# Substitutions in a minibinder against FliW

The target was flagellar assembly factor FliW from a Bacillota bacterium.

Target sequence: MQVRSVRFGTLSVDDDKIILFPKGIPGFEDARRFFLLDHAGNPRIKWLHSADDEGLALVVADPFDLFEEYRPDIPDEAARDLGIAAPDRALVLTVLTVRAGQREGEPPVITANLLAPIIMSQDHRVGAQVLLRSGEYSVRQRVPLGMGGRAKSVPSGGGSSGDAQASAG

Starting binder: MKKYSVPYMTKEDGNLLFALLKILVAEELKAKGEKSETISLKFRDADTGEIEEFTAEVEPDKIEFN

Co-folded model of the target and the binder:
């Protein structure tokens, strides 16, 4: 099929690459057909692009490559709606955003939406953006960069270093 | 030219960040109707201790995909 994109112009997308999002995604409920594009400059990211909304594309990545301790508990309702019979039949993606520094010397920051991952069935080419019921994950989790960029296996239990959500961007 | 700096990170993280910065700048260029911008990212490589600098010319219709 041919798909219009504000970023890429007119794309030819094989119909078997379309992933159905029966409820769209929050804020774009009428955008129900998506496809993945590989990012040629970096294999760790992809585009999740709408076939219905030419301006709608999300940068997504594998959250397990970025966060060692990420353990999303997919709600049973979402698993049933997607036809996911076992955890290894789910593909999990996180939406990435980058924020450039506003002042000289302020470094850019990458954030990941760990509270509302994209969940797709590996068997049925169906997906959804799923709000997890746990309050421990952030919609704007800073991706750690540098030597210790990966979180430790368990946060130390003696302090208040849990996932208290800061609203500062 | 836009210049970004991070004090310290691995080269792998630098590649990821730079790919995302190119996307950010391409979106800004498109919104402003501008044709191109040169960007750079400078950091100390956490594995080698050497200074790395990535540079690219970004255009709004040159975002790469496969």

All structures and binding changes here were computational predictions, unconfirmed by measurement.

## Leu24→Phe/Glu64→Asp

In the binder, helix residue Leu24 packed against target Val98 and Ala100, while loop residue Glu64 grazed target His39 through Gly41 and Trp47. Predicted affinity was essentially unchanged, and the starting design remained the incumbent. Phe24 kept the same partners, suggesting room for a ring, and Asp64 made no lasting contact.

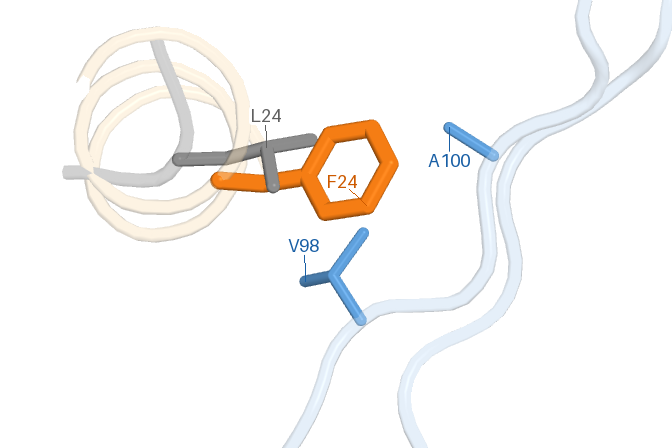
Leu24→Phe beside target Val98 and Ala100, with the old side chain gray, the new one orange and target residues blue. These views use one predicted model apiece and draw its polar contacts as dashes; the text goes by what most predictions agree on, which may be fewer bonds.

## Leu21→Val/Glu64→Asn

Binder Leu21, in the helix, rested on target Pro108, and Glu64 lay at the interface's edge. The variant was a far poorer predicted binder, with no reliable pose. Valine is shorter and less suited to helices, but its effect could not be separated from the asparagine's.

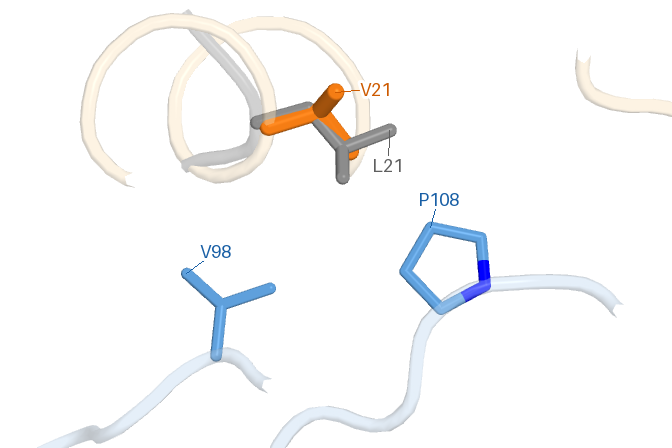
Leu21→Val near target Val98 and Pro108.

## Tyr4→Ile

Tyr4, on the binder's first strand, lay against target Ala100 and Pro108. Predicted affinity decreased. Ile4 touched target Glu106 and Pro107 instead, and binder Val6 also moved off Pro108. The flat ring probably fitted against that proline better than a branched chain.

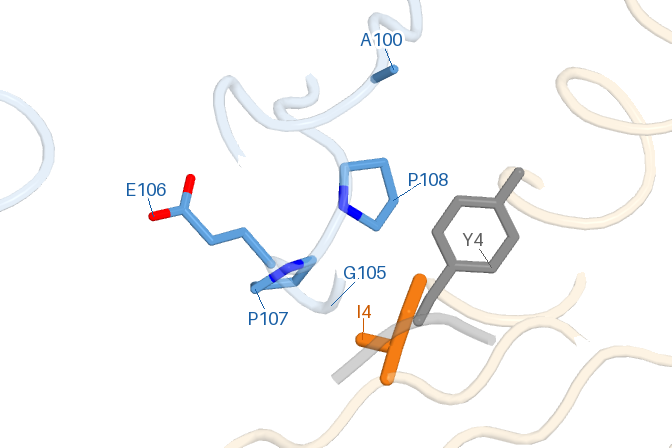
Tyr4→Ile with target Ala100 and Gly105 through Pro108.

## Leu20→Tyr

From the binder helix, Leu20 packed among target Ile45, Val98 and Ile110. The substitution was predicted to destabilize the complex severely. No dependable pose emerged, possibly because a bulky ring with a hydroxyl could not fit this aliphatic patch.

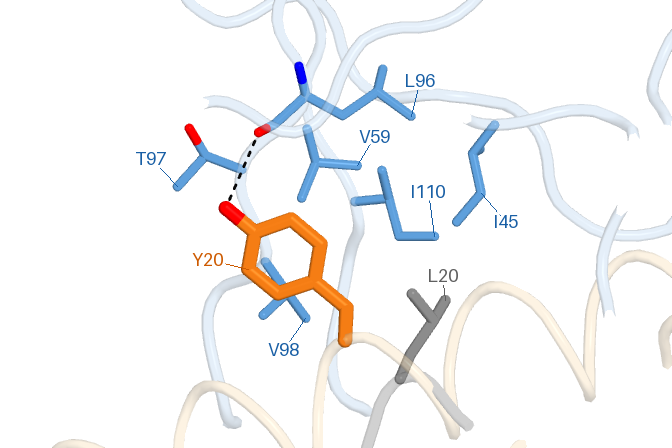
Leu20→Tyr among target Ile45, Val59, Leu96, Val98 and Ile110.

## Leu24→Arg

Binder Leu24 covered target Val98 and Ala100. With arginine there, the modelled interface held level, and the incumbent stayed. Arg24 packed on Val98 and hydrogen-bonded to its backbone. The site seemed open enough for a long chain to supply packing while its charged tip found a polar partner.

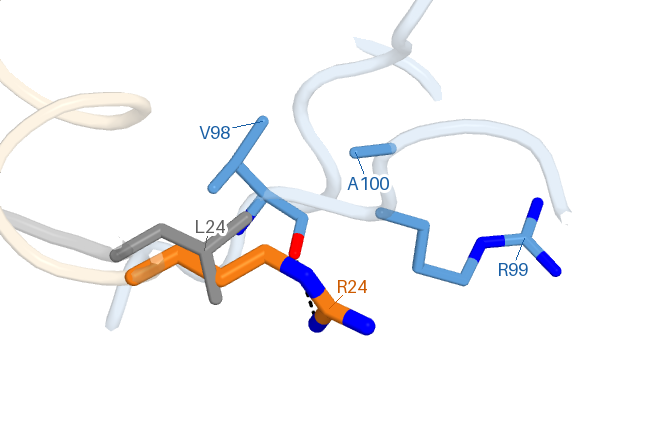
Leu24→Arg alongside target Val98, Arg99 and Ala100.

## Leu20→Glu

Binder Leu20 sat against target Ile45, Val98 and Ile110. Predicted affinity decreased sharply, and the binder could not be placed with confidence. Burying a carboxylate among hydrocarbon side chains would likely cost hydration with nothing in return.

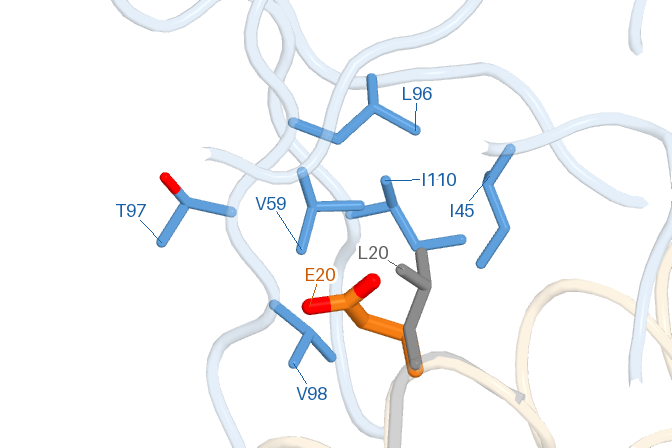
Leu20→Glu, overlaid on the earlier pose, near target Ile45, Val98 and Ile110.

## Tyr8→Glu

Binder loop residue Tyr8 only brushed target Leu145, Gly146 and Met147. The variant was a better predicted binder and became the incumbent, so Glu8 was carried forward. Glu8 itself scarcely reached Leu145 and Gly146, and the contacts did not explain the gain.

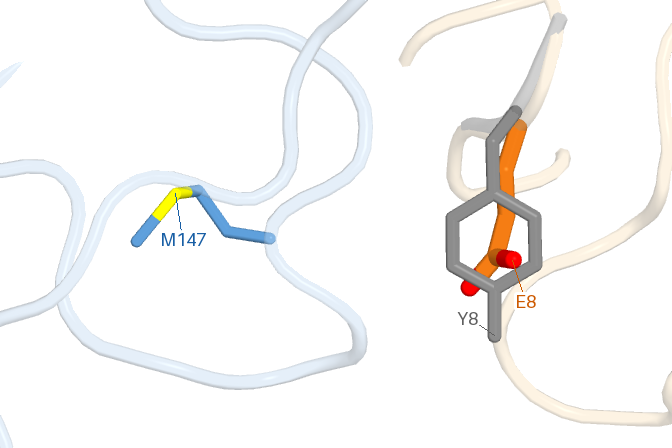
Tyr8→Glu near target Met147.

## Met9→Trp

Met9, in the same binder loop, packed on target Leu145. The modelled interface deteriorated markedly. Trp9 kept Leu145 and reached target Pro107, but binder Tyr4 and Val6 both left target Pro108. The large indole may have displaced the neighboring strand.

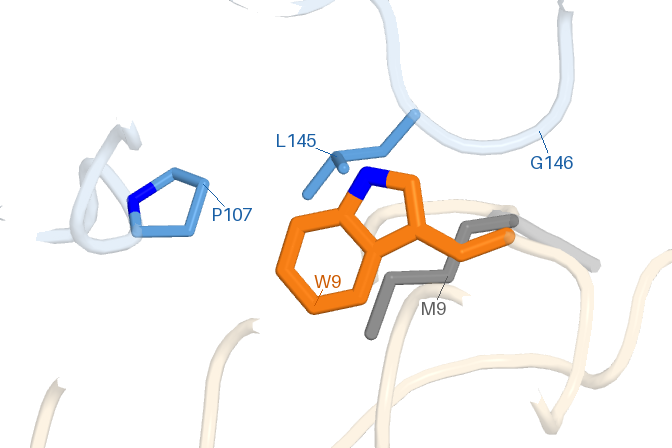
Met9→Trp with target Pro107, Leu145 and Gly146.

## Leu21→Lys

Binder Leu21 contacted target Pro108. Lysine in its place was predicted to destabilize the complex greatly, and no credible pose was found. Together with the valine variant, this suggested a need for a side chain both nonpolar and long enough to reach the proline.

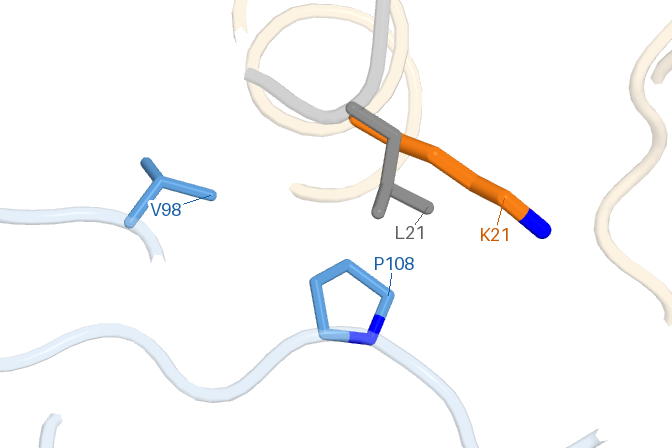
Leu21→Lys facing target Val98 and Pro108.

## Leu17→Met

Leu17, in the binder helix, bridged target Pro108 and Ile110. Predicted affinity decreased. Met17 kept both and added target Leu145, but binder Val6 lost Pro108 and binder Leu16 lost Ile110. Leucine's compact branching probably held this cluster together better.

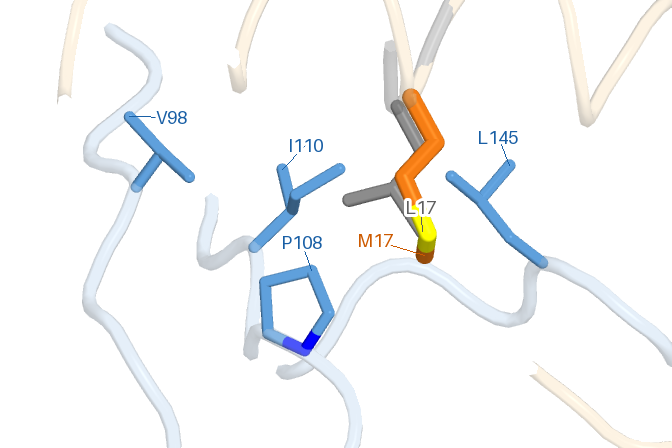
Leu17→Met amid target Val98, Pro108, Ile110 and Leu145.

## Tyr4→Ile/Leu20→Lys

In the incumbent, Tyr4 met target Ala100 and Pro108, and Leu20 met target Val98 and Ile110. This was a much poorer predicted binder, without a trustworthy pose. Ile4 alone had done less harm in the starting design, so a charge buried at position 20 probably added to the damage.

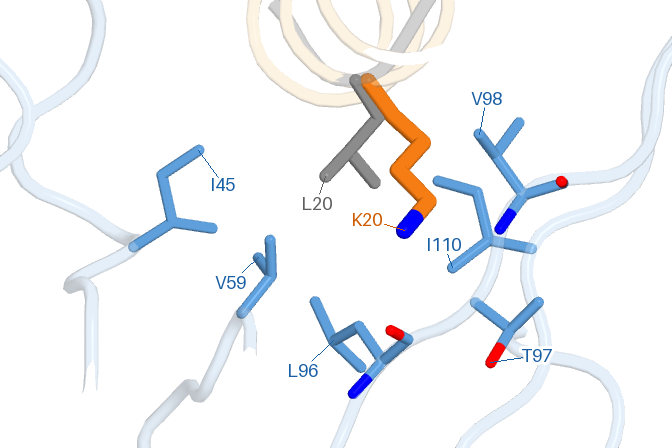
Leu20→Lys, overlaid on the earlier pose, near target Ile45, Val98 and Ile110.

## Leu21→Met

Binder Leu21 leaned on target Pro108. Predicted affinity hardly moved, and the incumbent was retained. Met21 preserved that contact, although binder Tyr4 and Val6 slid toward the preceding target residues. Methionine apparently offered the necessary nonpolar reach.

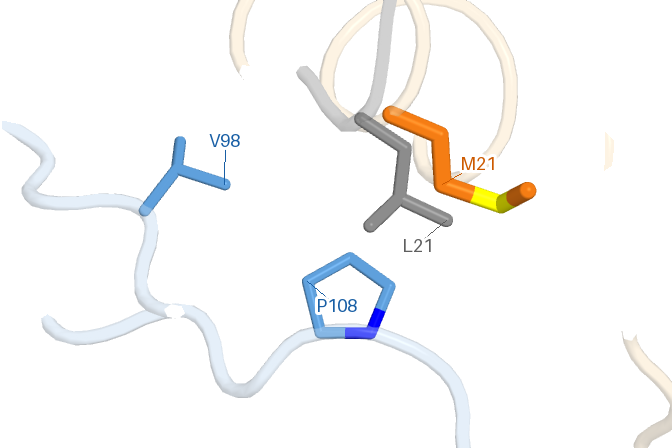
Leu21→Met next to target Val98 and Pro108.

## Asn15→Ser/Leu17→Gly

The backbone of binder Asn15 hydrogen-bonded to target Asn42, while Leu17 packed on target Pro108 and Ile110. The modelled interface deteriorated severely. Ser15 still bonded to Asn42, but Gly17 made almost no contact. Glycine removes packing and weakens helices, making it the likelier cause, though neither substitution was tested alone.

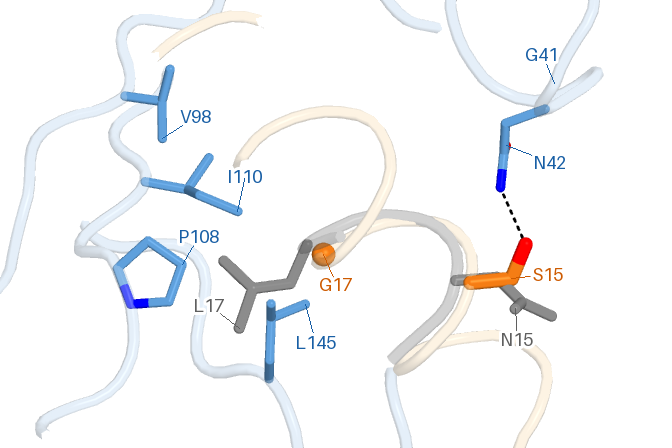
Asn15→Ser/Leu17→Gly with target Asn42, Pro108, Ile110 and Leu145.

## Leu16→Tyr

Binder helix residue Leu16 lay against target Arg44 and Ile110. The substitution was predicted to destabilize the complex strongly. Tyr16 kept Arg44 and traded Ile110 for target Ile45, Leu66 and Leu96, while binder Val6 and Met9 lost target Pro108 and Leu145, respectively. Accommodating the ring seemed to disturb packing elsewhere.

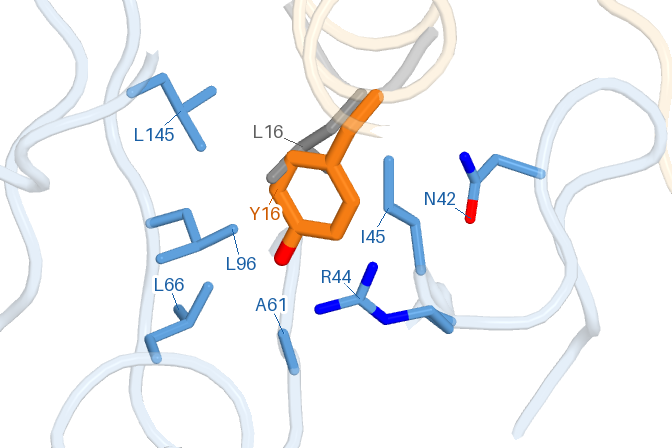
Leu16→Tyr among target Arg44, Ile45, Leu66 and Leu96.

## Val6→Ala

Val6, on the binder's first strand, touched target Pro108. The variant was an equivalent predicted binder and was not adopted. Ala6 only skimmed target Pro107, against which binder Pro7 now packed. Valine's contact therefore appeared dispensable.

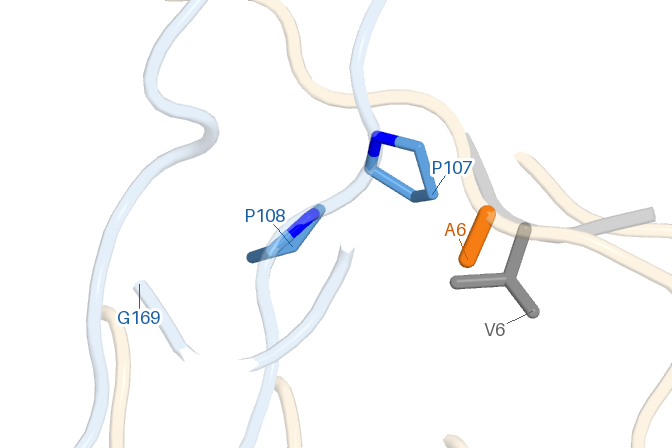
Val6→Ala near target Pro107 and Pro108.

## Pro7→Leu/Ala19→Leu

Binder loop residue Pro7 had no persistent target contact, and helix residue Ala19 touched target Asn42. Predicted affinity decreased. Leu7 found no steady partner, Leu19 reached target His39 and Trp47, and the pose shifted, breaking the salt bridge from binder Asp13 to target Arg44. Either added bulk at 19 or a loop loosened by losing proline could have been responsible.

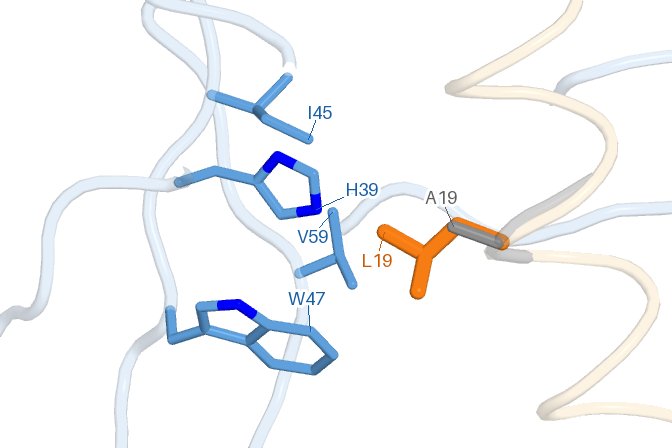
Ala19→Leu, with the old binder overlaid on the new pose, near target His39, Ile45, Trp47 and Val59.

## Glu27→Asp/Ile63→Tyr

Glu27, in the binder helix, formed a salt bridge with target Arg7, while Ile63, in the C-terminal loop, packed on target Arg7, Phe8 and Trp47. The modelled interface improved, and both substitutions joined Glu8 in the new incumbent. Asp27 and Tyr63 kept those partners, and binder Glu64 gained packing on target His39 and a backbone hydrogen bond to Trp47. A ring may suit these aromatic and arginine neighbors, but the pair's contributions were not separated.

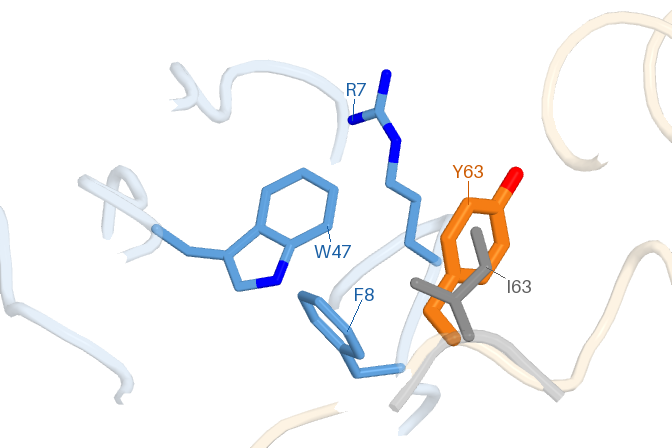
Ile63→Tyr against target Arg7, Phe8 and Trp47.

## Leu17→Lys

Binder Leu17 spanned target Pro108 and Ile110. Predicted affinity decreased steeply. Lys17 kept Ile110 and hydrogen-bonded to the backbone of target Leu145, but it lost Pro108, as did binder Tyr4 and Val6. The polar bond apparently could not replace leucine's nonpolar fit.

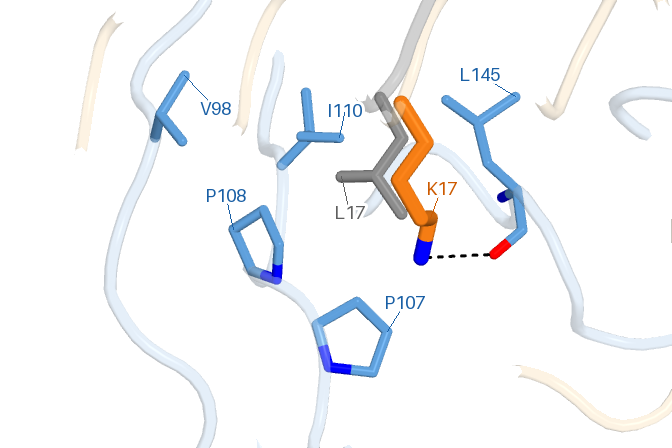
Leu17→Lys with target Pro108, Ile110 and Leu145.

## Phe65→Tyr

Phe65, near the binder's C-terminus, packed on target Phe8 and Leu11. The substitution was predicted neither to stabilize nor to destabilize the complex appreciably, and the incumbent stood. Tyr65 kept both contacts, so the hydroxyl seemed to add little.

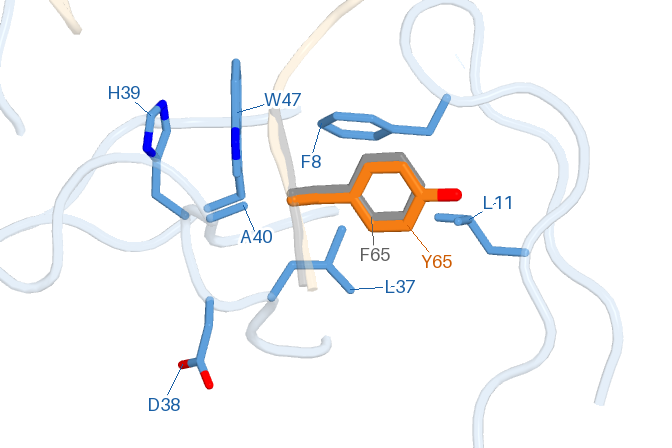
Phe65→Tyr near target Phe8, Leu11 and Trp47.

## The final design

The best design carried Tyr8→Glu/Glu27→Asp/Ile63→Tyr. It was a far better predicted binder than the start, with a confidently modelled interface.

Final binder: MKKYSVPEMTKEDGNLLFALLKILVADELKAKGEKSETISLKFRDADTGEIEEFTAEVEPDKYEFN

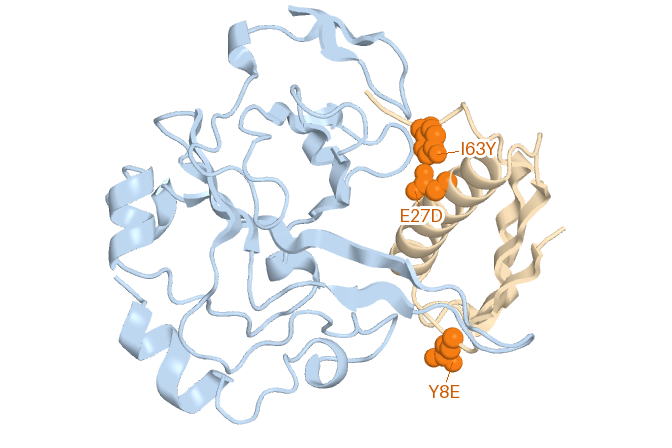
The final complex, with the target pale blue, the binder pale orange and the changed side chains as orange spheres.

## What FliW wants from a binder

The predictions favored a helix presenting leucines at binder positions 16, 17, 20 and 21 to the nonpolar surface around target Val98, Pro108 and Ile110. Methionine was tolerated at 21 but not at 17, and position 24 accepted a ring or arginine. Alongside the helix, the predictions preferred binder Tyr4 to isoleucine and Met9 to tryptophan, while Val6 could shrink.

Around that core, acidic binder residues met target arginines: Glu12 and Asp13, neither of them varied, paired with Arg44, and Asp27 with Arg7. Aromatic residues at binder positions 63 and 65 covered target Phe8, along with Trp47 and Leu11, respectively. Glutamate was favored over tyrosine at the peripheral position 8.

The predictions argued against charges at binder positions 17, 20 and 21 and against large rings at 9, 16 and 20. Variants with glycine at 17 or valine at 21 also fared badly, though each carried a second substitution. New contacts generally did not raise predicted affinity when they came at the cost of packing on target Pro108 and Ile110 or the pairing with Arg44.